The nanobody in this run covers a largely helical surface, with its neighbouring loops and C-terminal tail, on a DRBM domain-containing protein from Omphalotaceae. All structures here are models, and each statement about binding is a prediction drawn from the modelled interface, with nothing measured.

Target: MNPILPSPLISTISLSMDEFVHALNNLAQSRHLTVYYSDTHTGTQHAGVWLSIVYINGVEHGRGTGTSRKDAHAAAAKEALRVLELV

Starting nanobody: EVQLVESGGGLVQPGGSLRLSCTTSTSLFNLERIGWYRQAPGKQRELVASIIVESLILYADSMKGRFTISRDNARNTVFLEMNNLTTEDTAVYYCNAKSVSPSLLVYKYWGQGTQVTVSS

The two are predicted to dock like this:
Amino acid sequence: MNPILPSPLISTISLSMDEFVHALNNLAQSRHLTVYYSDTHTGTQHAGVWLSIVYINGVEHGRGTGTSRKDAHAAAAKEALRVLELV
Amino acid sequence: EVQLVESGGGLVQPGGSLRLSCTTSTSLFNLERIGWYRQAPGKQRELVASIIVESLILYADSMKGRFTISRDNARNTVFLEMNNLTTEDTAVYYCNAKSVSPSLLVYKYWGQGTQVTVSS
């Protein structure tokens, strides 16, 4: 008889993907930065992949992929925040 | 030149609580990331909690549910409320901040640290 106690299911810092886009927008507003996303879709309409590249003041700061434009935006925003050492 | 001043450390019994404060010499709105790190003897400095761009909150997994970070913008102060402390929480706690200039340069600031000792 060995009851296995549940390990603490400590997820890493858990953030919804929407929070990264919002955070980057907040930074851009507070510092008067220009943020622009370049979105590209490849594959069929029903089975393709979105690629998003985010530019801050014209300089690429991140890119991400996803099955939706929204998910690709969030991945790109997250990478931009990592490049700026905020995440 | 941003200065960060910690306070609120001290000796506490296991199961106890402490509230740390970090007062900044600039508006908190000028600090895109502000939060807390800690370093126990013989261990690497580790993240405890941070607030990013006023809203995004990160906690280290081991502090989740026990520690709460918050900020008082009017007083340029960030707090760390620590509950249900154990001896493993004994460390020097440092306030840390980062600012991002309009030219995208990142500046980093550290406080001097405040000692938290959890001992029965």

Numbering runs sequentially along each chain, with no antibody scheme. Mutations are always in the binder, and each round builds on and is compared with the current lead, initially the starting nanobody.

Round 1 combines V53->P in CDR2 with L104->W in CDR3. V53 lies against target helix residues A23, N26 and L27, while L104 sits among the target's L33, I56 and L84. The pair is predicted to destabilize the complex severely, and no reliable binding arrangement emerges. Proline may distort its loop or tryptophan may crowd its site, but the two effects cannot be separated.

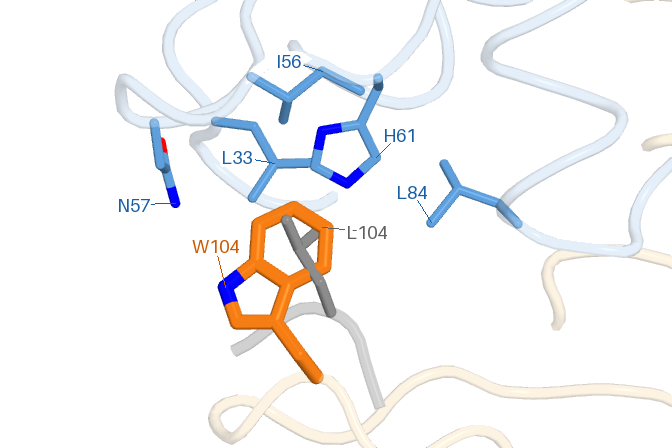
L104->W near target L33, I56 and L84, overlaid on the earlier design's pose, with the old side chain gray, the new one orange and target residues blue. Here and below, any dashes link polar atoms that lie close in one sampled model; only those that persist from model to model count as bonds in the text.

Round 2 brings R33->F in CDR1 and S55->T in CDR2. R33 rests on target L86 and hydrogen-bonds to its backbone, and S55 grazes target H22 and N26. This variant is predicted to bind better and becomes the current lead. F33 gives up the hydrogen bond but stays against L86, while T55 only brushes N26. An aromatic ring plausibly suits the nonpolar leucine better than a charged group does, though threonine may share the credit.

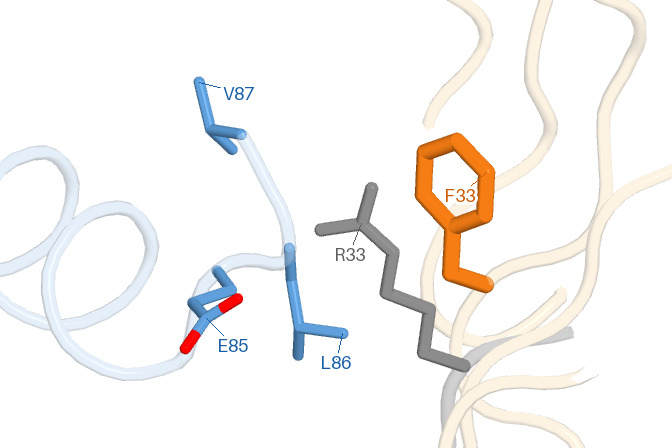
R33->F beside target E85, L86 and V87.

Round 3 pairs L58->R in CDR2 with L104->I. In the current lead, L58 leans on the target's terminal V87, and L104 touches target L33, I56 and L84. Predicted binding is worse, so neither is kept. R58 makes only glancing contact with target F20 and V87, and I104 retains L33 and I56 but trades L84 for N57. Both changes appear to give up some nonpolar contact.

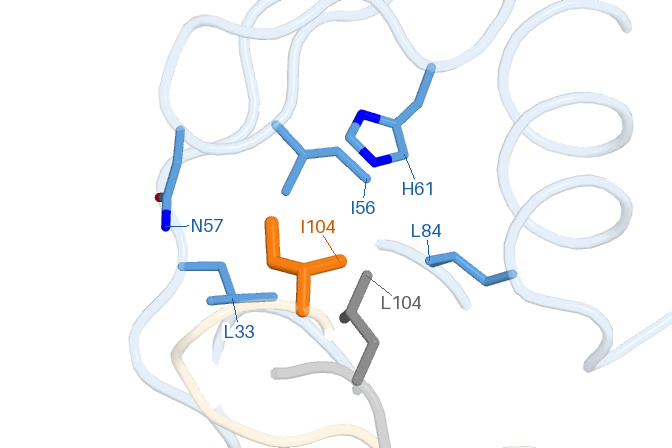
L104->I among target L33, I56, N57 and L84.

Round 4 changes two CDR2 residues, I57->G and Y59->K, neither of which has a consistent contact with the target. The result is predicted to be highly damaging, and the model cannot place the binder with confidence. Lost contacts do not explain this. Glycine's flexibility or the missing tyrosine ring might unsettle the strand that supports the loop.

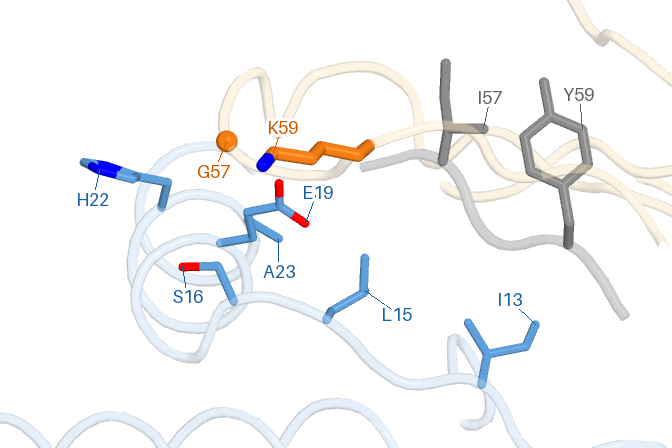
I57->G and Y59->K overlaid on the earlier design's pose, near target I13, L15, E19 and H22.

Round 5 makes a single CDR3 mutation, P102->R, where proline lightly touches target R31, L33 and N57. It is predicted to stabilize the complex and joins the current lead. Arginine brushes the same residues along with target H32. These faint contacts hardly account for the gain, which may come from longer polar reach or from freeing the backbone of proline's constraint.

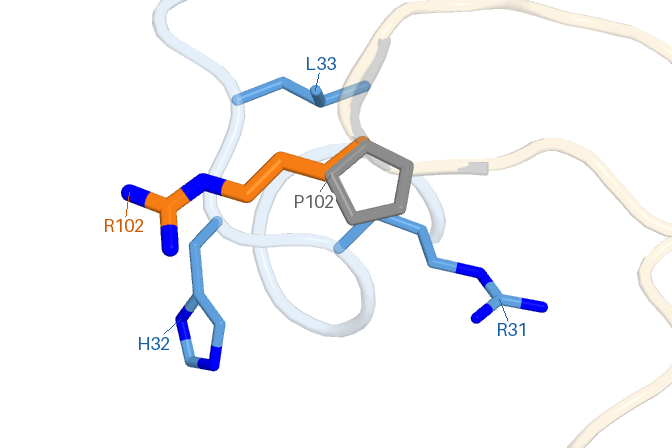
P102->R beside target R31, H32 and L33.

In round 6, L58->F and L104->Y replace the leucine on target V87 and the one among target L33, I56 and L84. The variant is predicted to bind far worse, with no trustworthy model of the complex. One or both sites may lack room for a rigid ring, and both leucines stay.

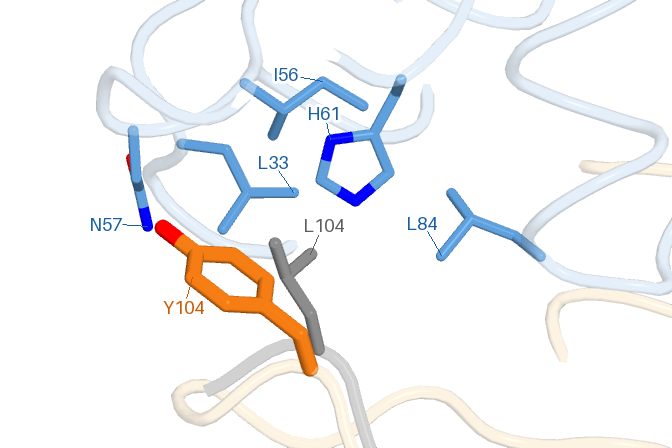
L104->Y overlaid on the earlier design's pose, near target L33, I56, H61 and L84.

Round 7 shortens two side chains, with E32->D in CDR1 and I52->V in CDR2. E32 forms a salt bridge with target R31 and lies against target L27 and L86, while I52 contacts target L86 and V87. The combination is predicted to be advantageous, and both mutations enter the current lead. D32 preserves the glutamate's contacts, and V52 keeps only L86. Elsewhere, backbone hydrogen bonds appear between binder F29 and target R31 and between binder R102 and target N57. Binder V100 reaches target L27, while binder L104 loses target L84. Smaller side chains may let the loops settle closer, although neither mutation is tested alone.

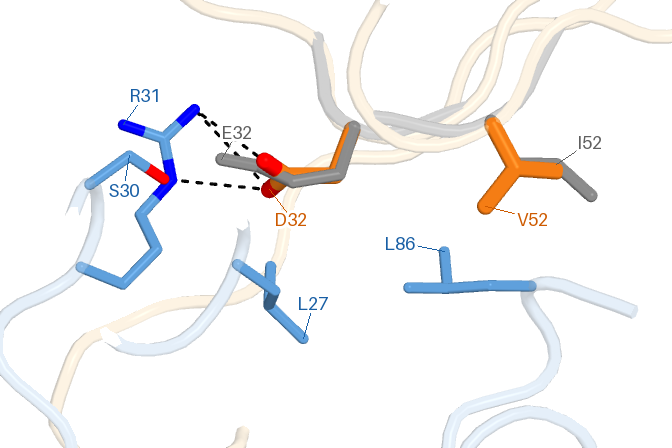
E32->D and I52->V near target L27, R31 and L86, with the old binder overlaid on the new pose.

Round 8 tries I57->V with Y59->D. I57 now touches L5 near the target's N-terminus, and Y59 still has no regular partner. The pair is predicted to destabilize the complex and is dropped. Neither new residue holds a contact, and the binder changes position on the target. The cause could be the lost L5 contact or an indirect effect of replacing a ring with a small acid.

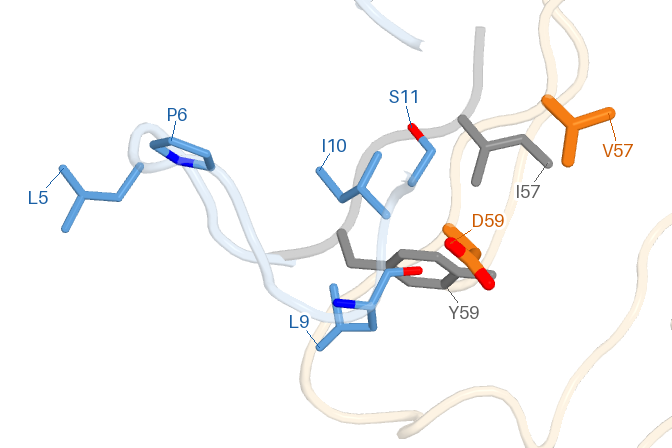
I57->V and Y59->D near target L5, P6, L9 and I10.

Round 9 combines D32->L with R102->S. D32 bridges to target R31 and touches target L27 and L86, and R102 has its backbone hydrogen bond with target N57. A large loss of binding is predicted, and no dependable arrangement is found. Leucine cannot form the salt bridge, which makes it a natural suspect, but serine could also contribute.

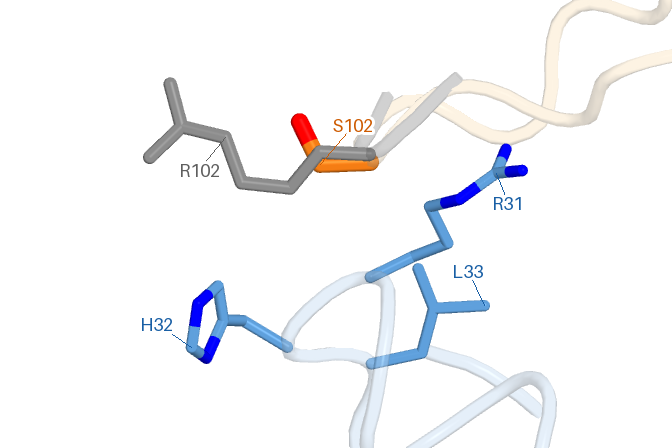
R102->S beside target R31, H32 and L33.

Round 10 tests I57->V alone, at the residue touching target L5. It is predicted to be tolerated, with essentially no change, and the current lead keeps isoleucine. Valine loses L5, so that contact seems dispensable. This points to Y59->D, alone or in combination, as the source of the predicted loss in round 8.

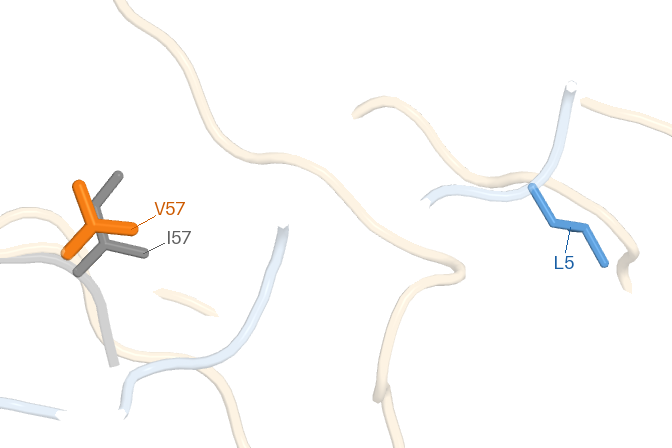
I57->V next to target L5.

Round 11 introduces L56->E in CDR2 and R102->W. L56 covers target E19, F20 and A23, and R102 is linked to target N57 by a backbone hydrogen bond. The complex is predicted to be much less stable. E56 loses F20 and brings its negative charge close to E19, and the binder moves, with its L58 meeting target L15. W102 retains the hydrogen bond. Charge repulsion is the more visible explanation, though tryptophan is not cleared.

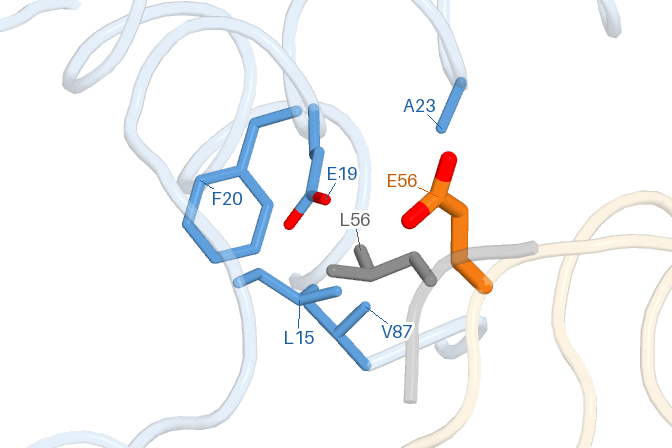
L56->E near target E19, F20 and A23.

Round 12 stays within CDR3, with S101->K and L104->F. S101 skims target L33, and L104 sits on target L33 and I56. The variant is predicted to bind worse. K101 finds no lasting partner, whereas F104 adds target V59, H61 and L84. Binder R102 comes to rest on target L33, but the backbone hydrogen bonds from binder F29 to target R31 and from R102 to target N57 disappear. The wider hydrophobic contact may come at the price of loop alignment.

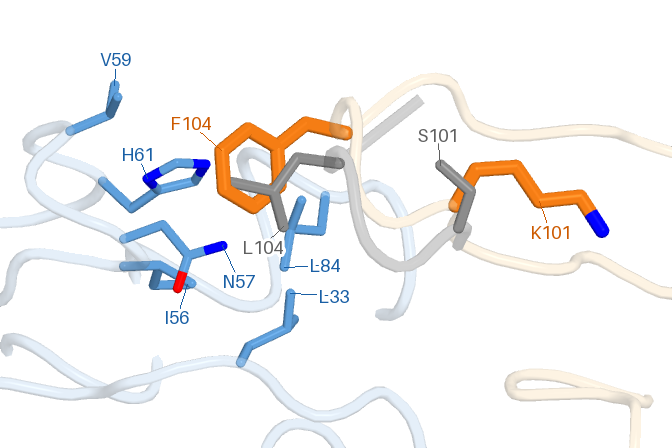
S101->K and L104->F near target L33, I56, V59, H61 and L84.

Round 13 makes only D32->I, replacing the aspartate that pairs with target R31 and lies against target L27 and L86. The mutation is predicted to be severely damaging. Isoleucine touches all of these residues but cannot form the salt bridge. Binder L104 regains target L84, yet the F29 and R102 backbone hydrogen bonds vanish, as does the contact of binder V100 with target L27. Together with round 9, this suggests that the negative charge helps anchor the surrounding interface.

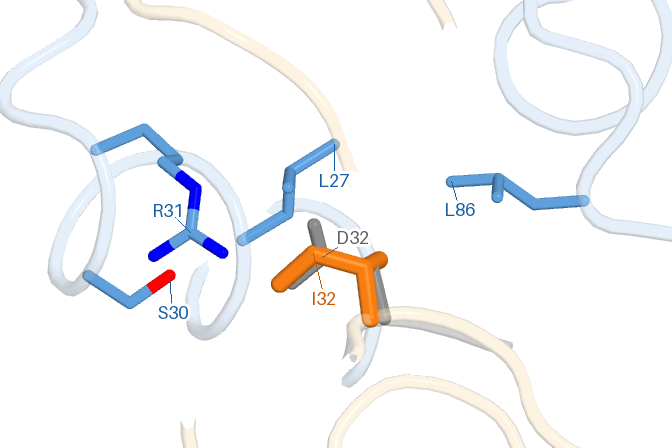
D32->I among target L27, R31 and L86.

Round 14 pairs V53->F with L58->D. V53 sits on target A23, N26 and L27, and L58 on target V87. Predicted binding falls steeply. F53 exchanges N26 for target L86, D58 leaves the target, and the binder is displaced. In CDR1, F29 and N30 lose their backbone hydrogen bonds with target R31, and D32 loses target L27. The ring may wedge the binder away from the helix, while an acid is a poor partner for valine.

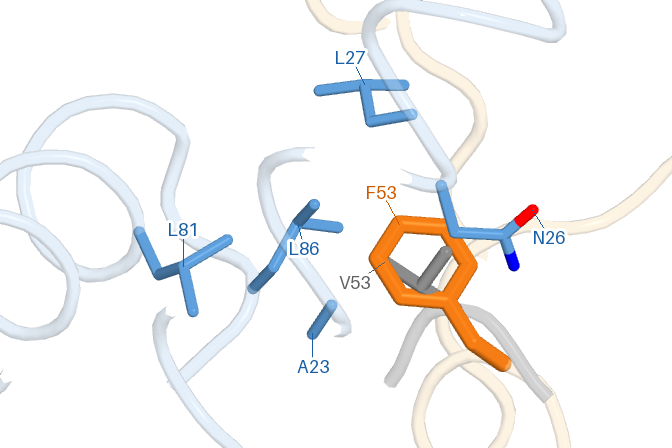
V53->F near target A23, N26, L27 and L86.

Round 15 adds positive charges through L31->K in CDR1 and L104->R. Binder L31 just reaches target R31, and L104 contacts target L33 and I56. These mutations are predicted to destabilize the complex greatly. K31 holds no contact, R104 leaves L33 to lie along target I56, V59 and H61, and the hydrogen bond between binder F29 and target R31 is lost. Lysine may be unwelcome near that arginine, and a charge at 104 probably fits its mostly nonpolar surroundings poorly.

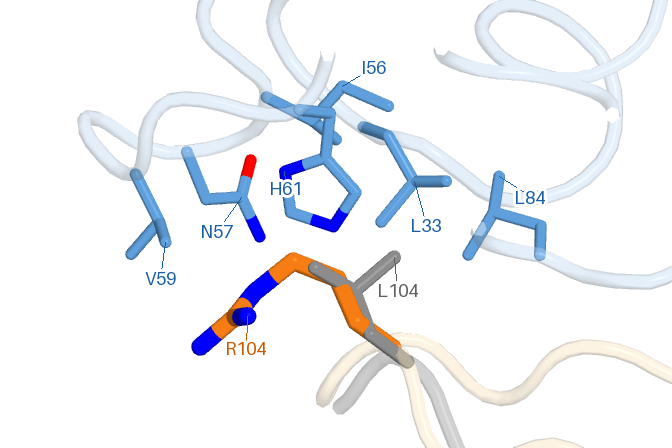
L104->R near target L33, I56, V59 and H61.

Round 16 combines L56->I with K108->R in CDR3. L56 lies over target E19, F20 and A23, and K108 forms a salt bridge with target E85. Despite the similar chemistry, the variant is predicted to bind worse. R108 keeps the bridge, but I56 leaves its former partners for target L15, and binder V100 loses target L27. Isoleucine's earlier branch may fit the helix less well, although the arginine's effect is not isolated.

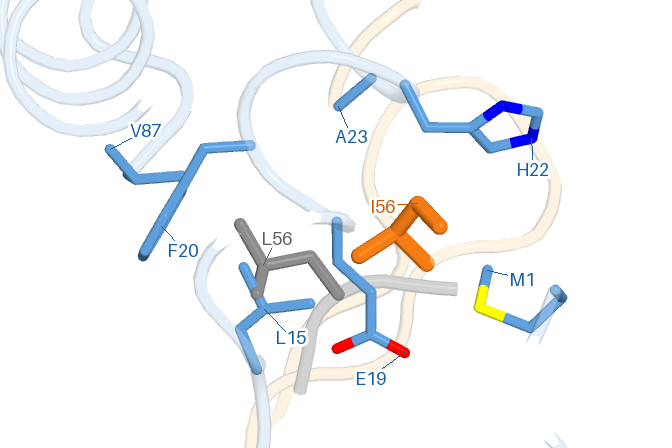
L56->I near target L15, E19, F20 and A23.

The best design overall is the one from round 7, carrying E32->D, R33->F, I52->V, S55->T and P102->R. It has a confidently modelled interface and is predicted to bind far better than the starting nanobody.

Final nanobody: EVQLVESGGGLVQPGGSLRLSCTTSTSLFNLDFIGWYRQAPGKQRELVASIVVETLILYADSMKGRFTISRDNARNTVFLEMNNLTTEDTAVYYCNAKSVSRSLLVYKYWGQGTQVTVSS

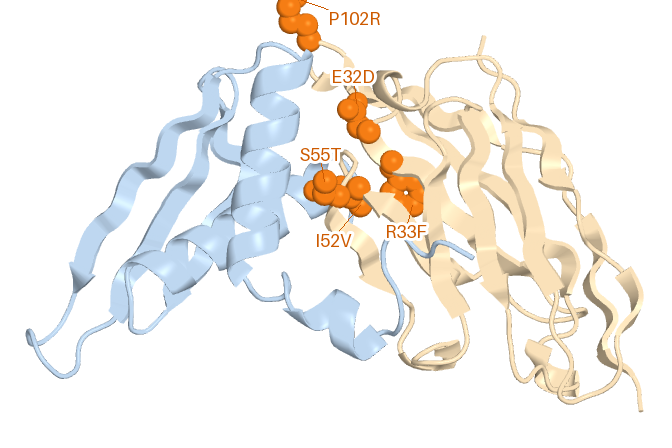
The whole final complex, with the target pale blue, the binder pale orange and side chains that differ from the start as orange spheres.

The predictions favor a binder that grips target R31 with an acid at position 32, backed by backbone hydrogen bonds from F29 and N30. Around target L86 they favor the nonpolar group of binder F33, V52 and V100. Along the helix, compact V53 suits target A23, N26 and L27, and L56 suits target E19, F20 and A23. Leucines at binder positions 58 and 104 cover target V87 and target L33 and I56, respectively. Arginine is favored over proline at 102, near target N57. Binder K98 and K108 hold the backbone and charge of target E85, and V106 covers target L84, though none of these is tested alone.

The clearest thing to avoid is a hydrophobic replacement for the acid at 32. Evidence from paired mutations also argues against an acid facing target E19, rings or charges at 58 and 104, proline or a large ring at 53, and replacing binder Y59. On this surface, the predictions favor modest aliphatic side chains and well-placed charges over added bulk.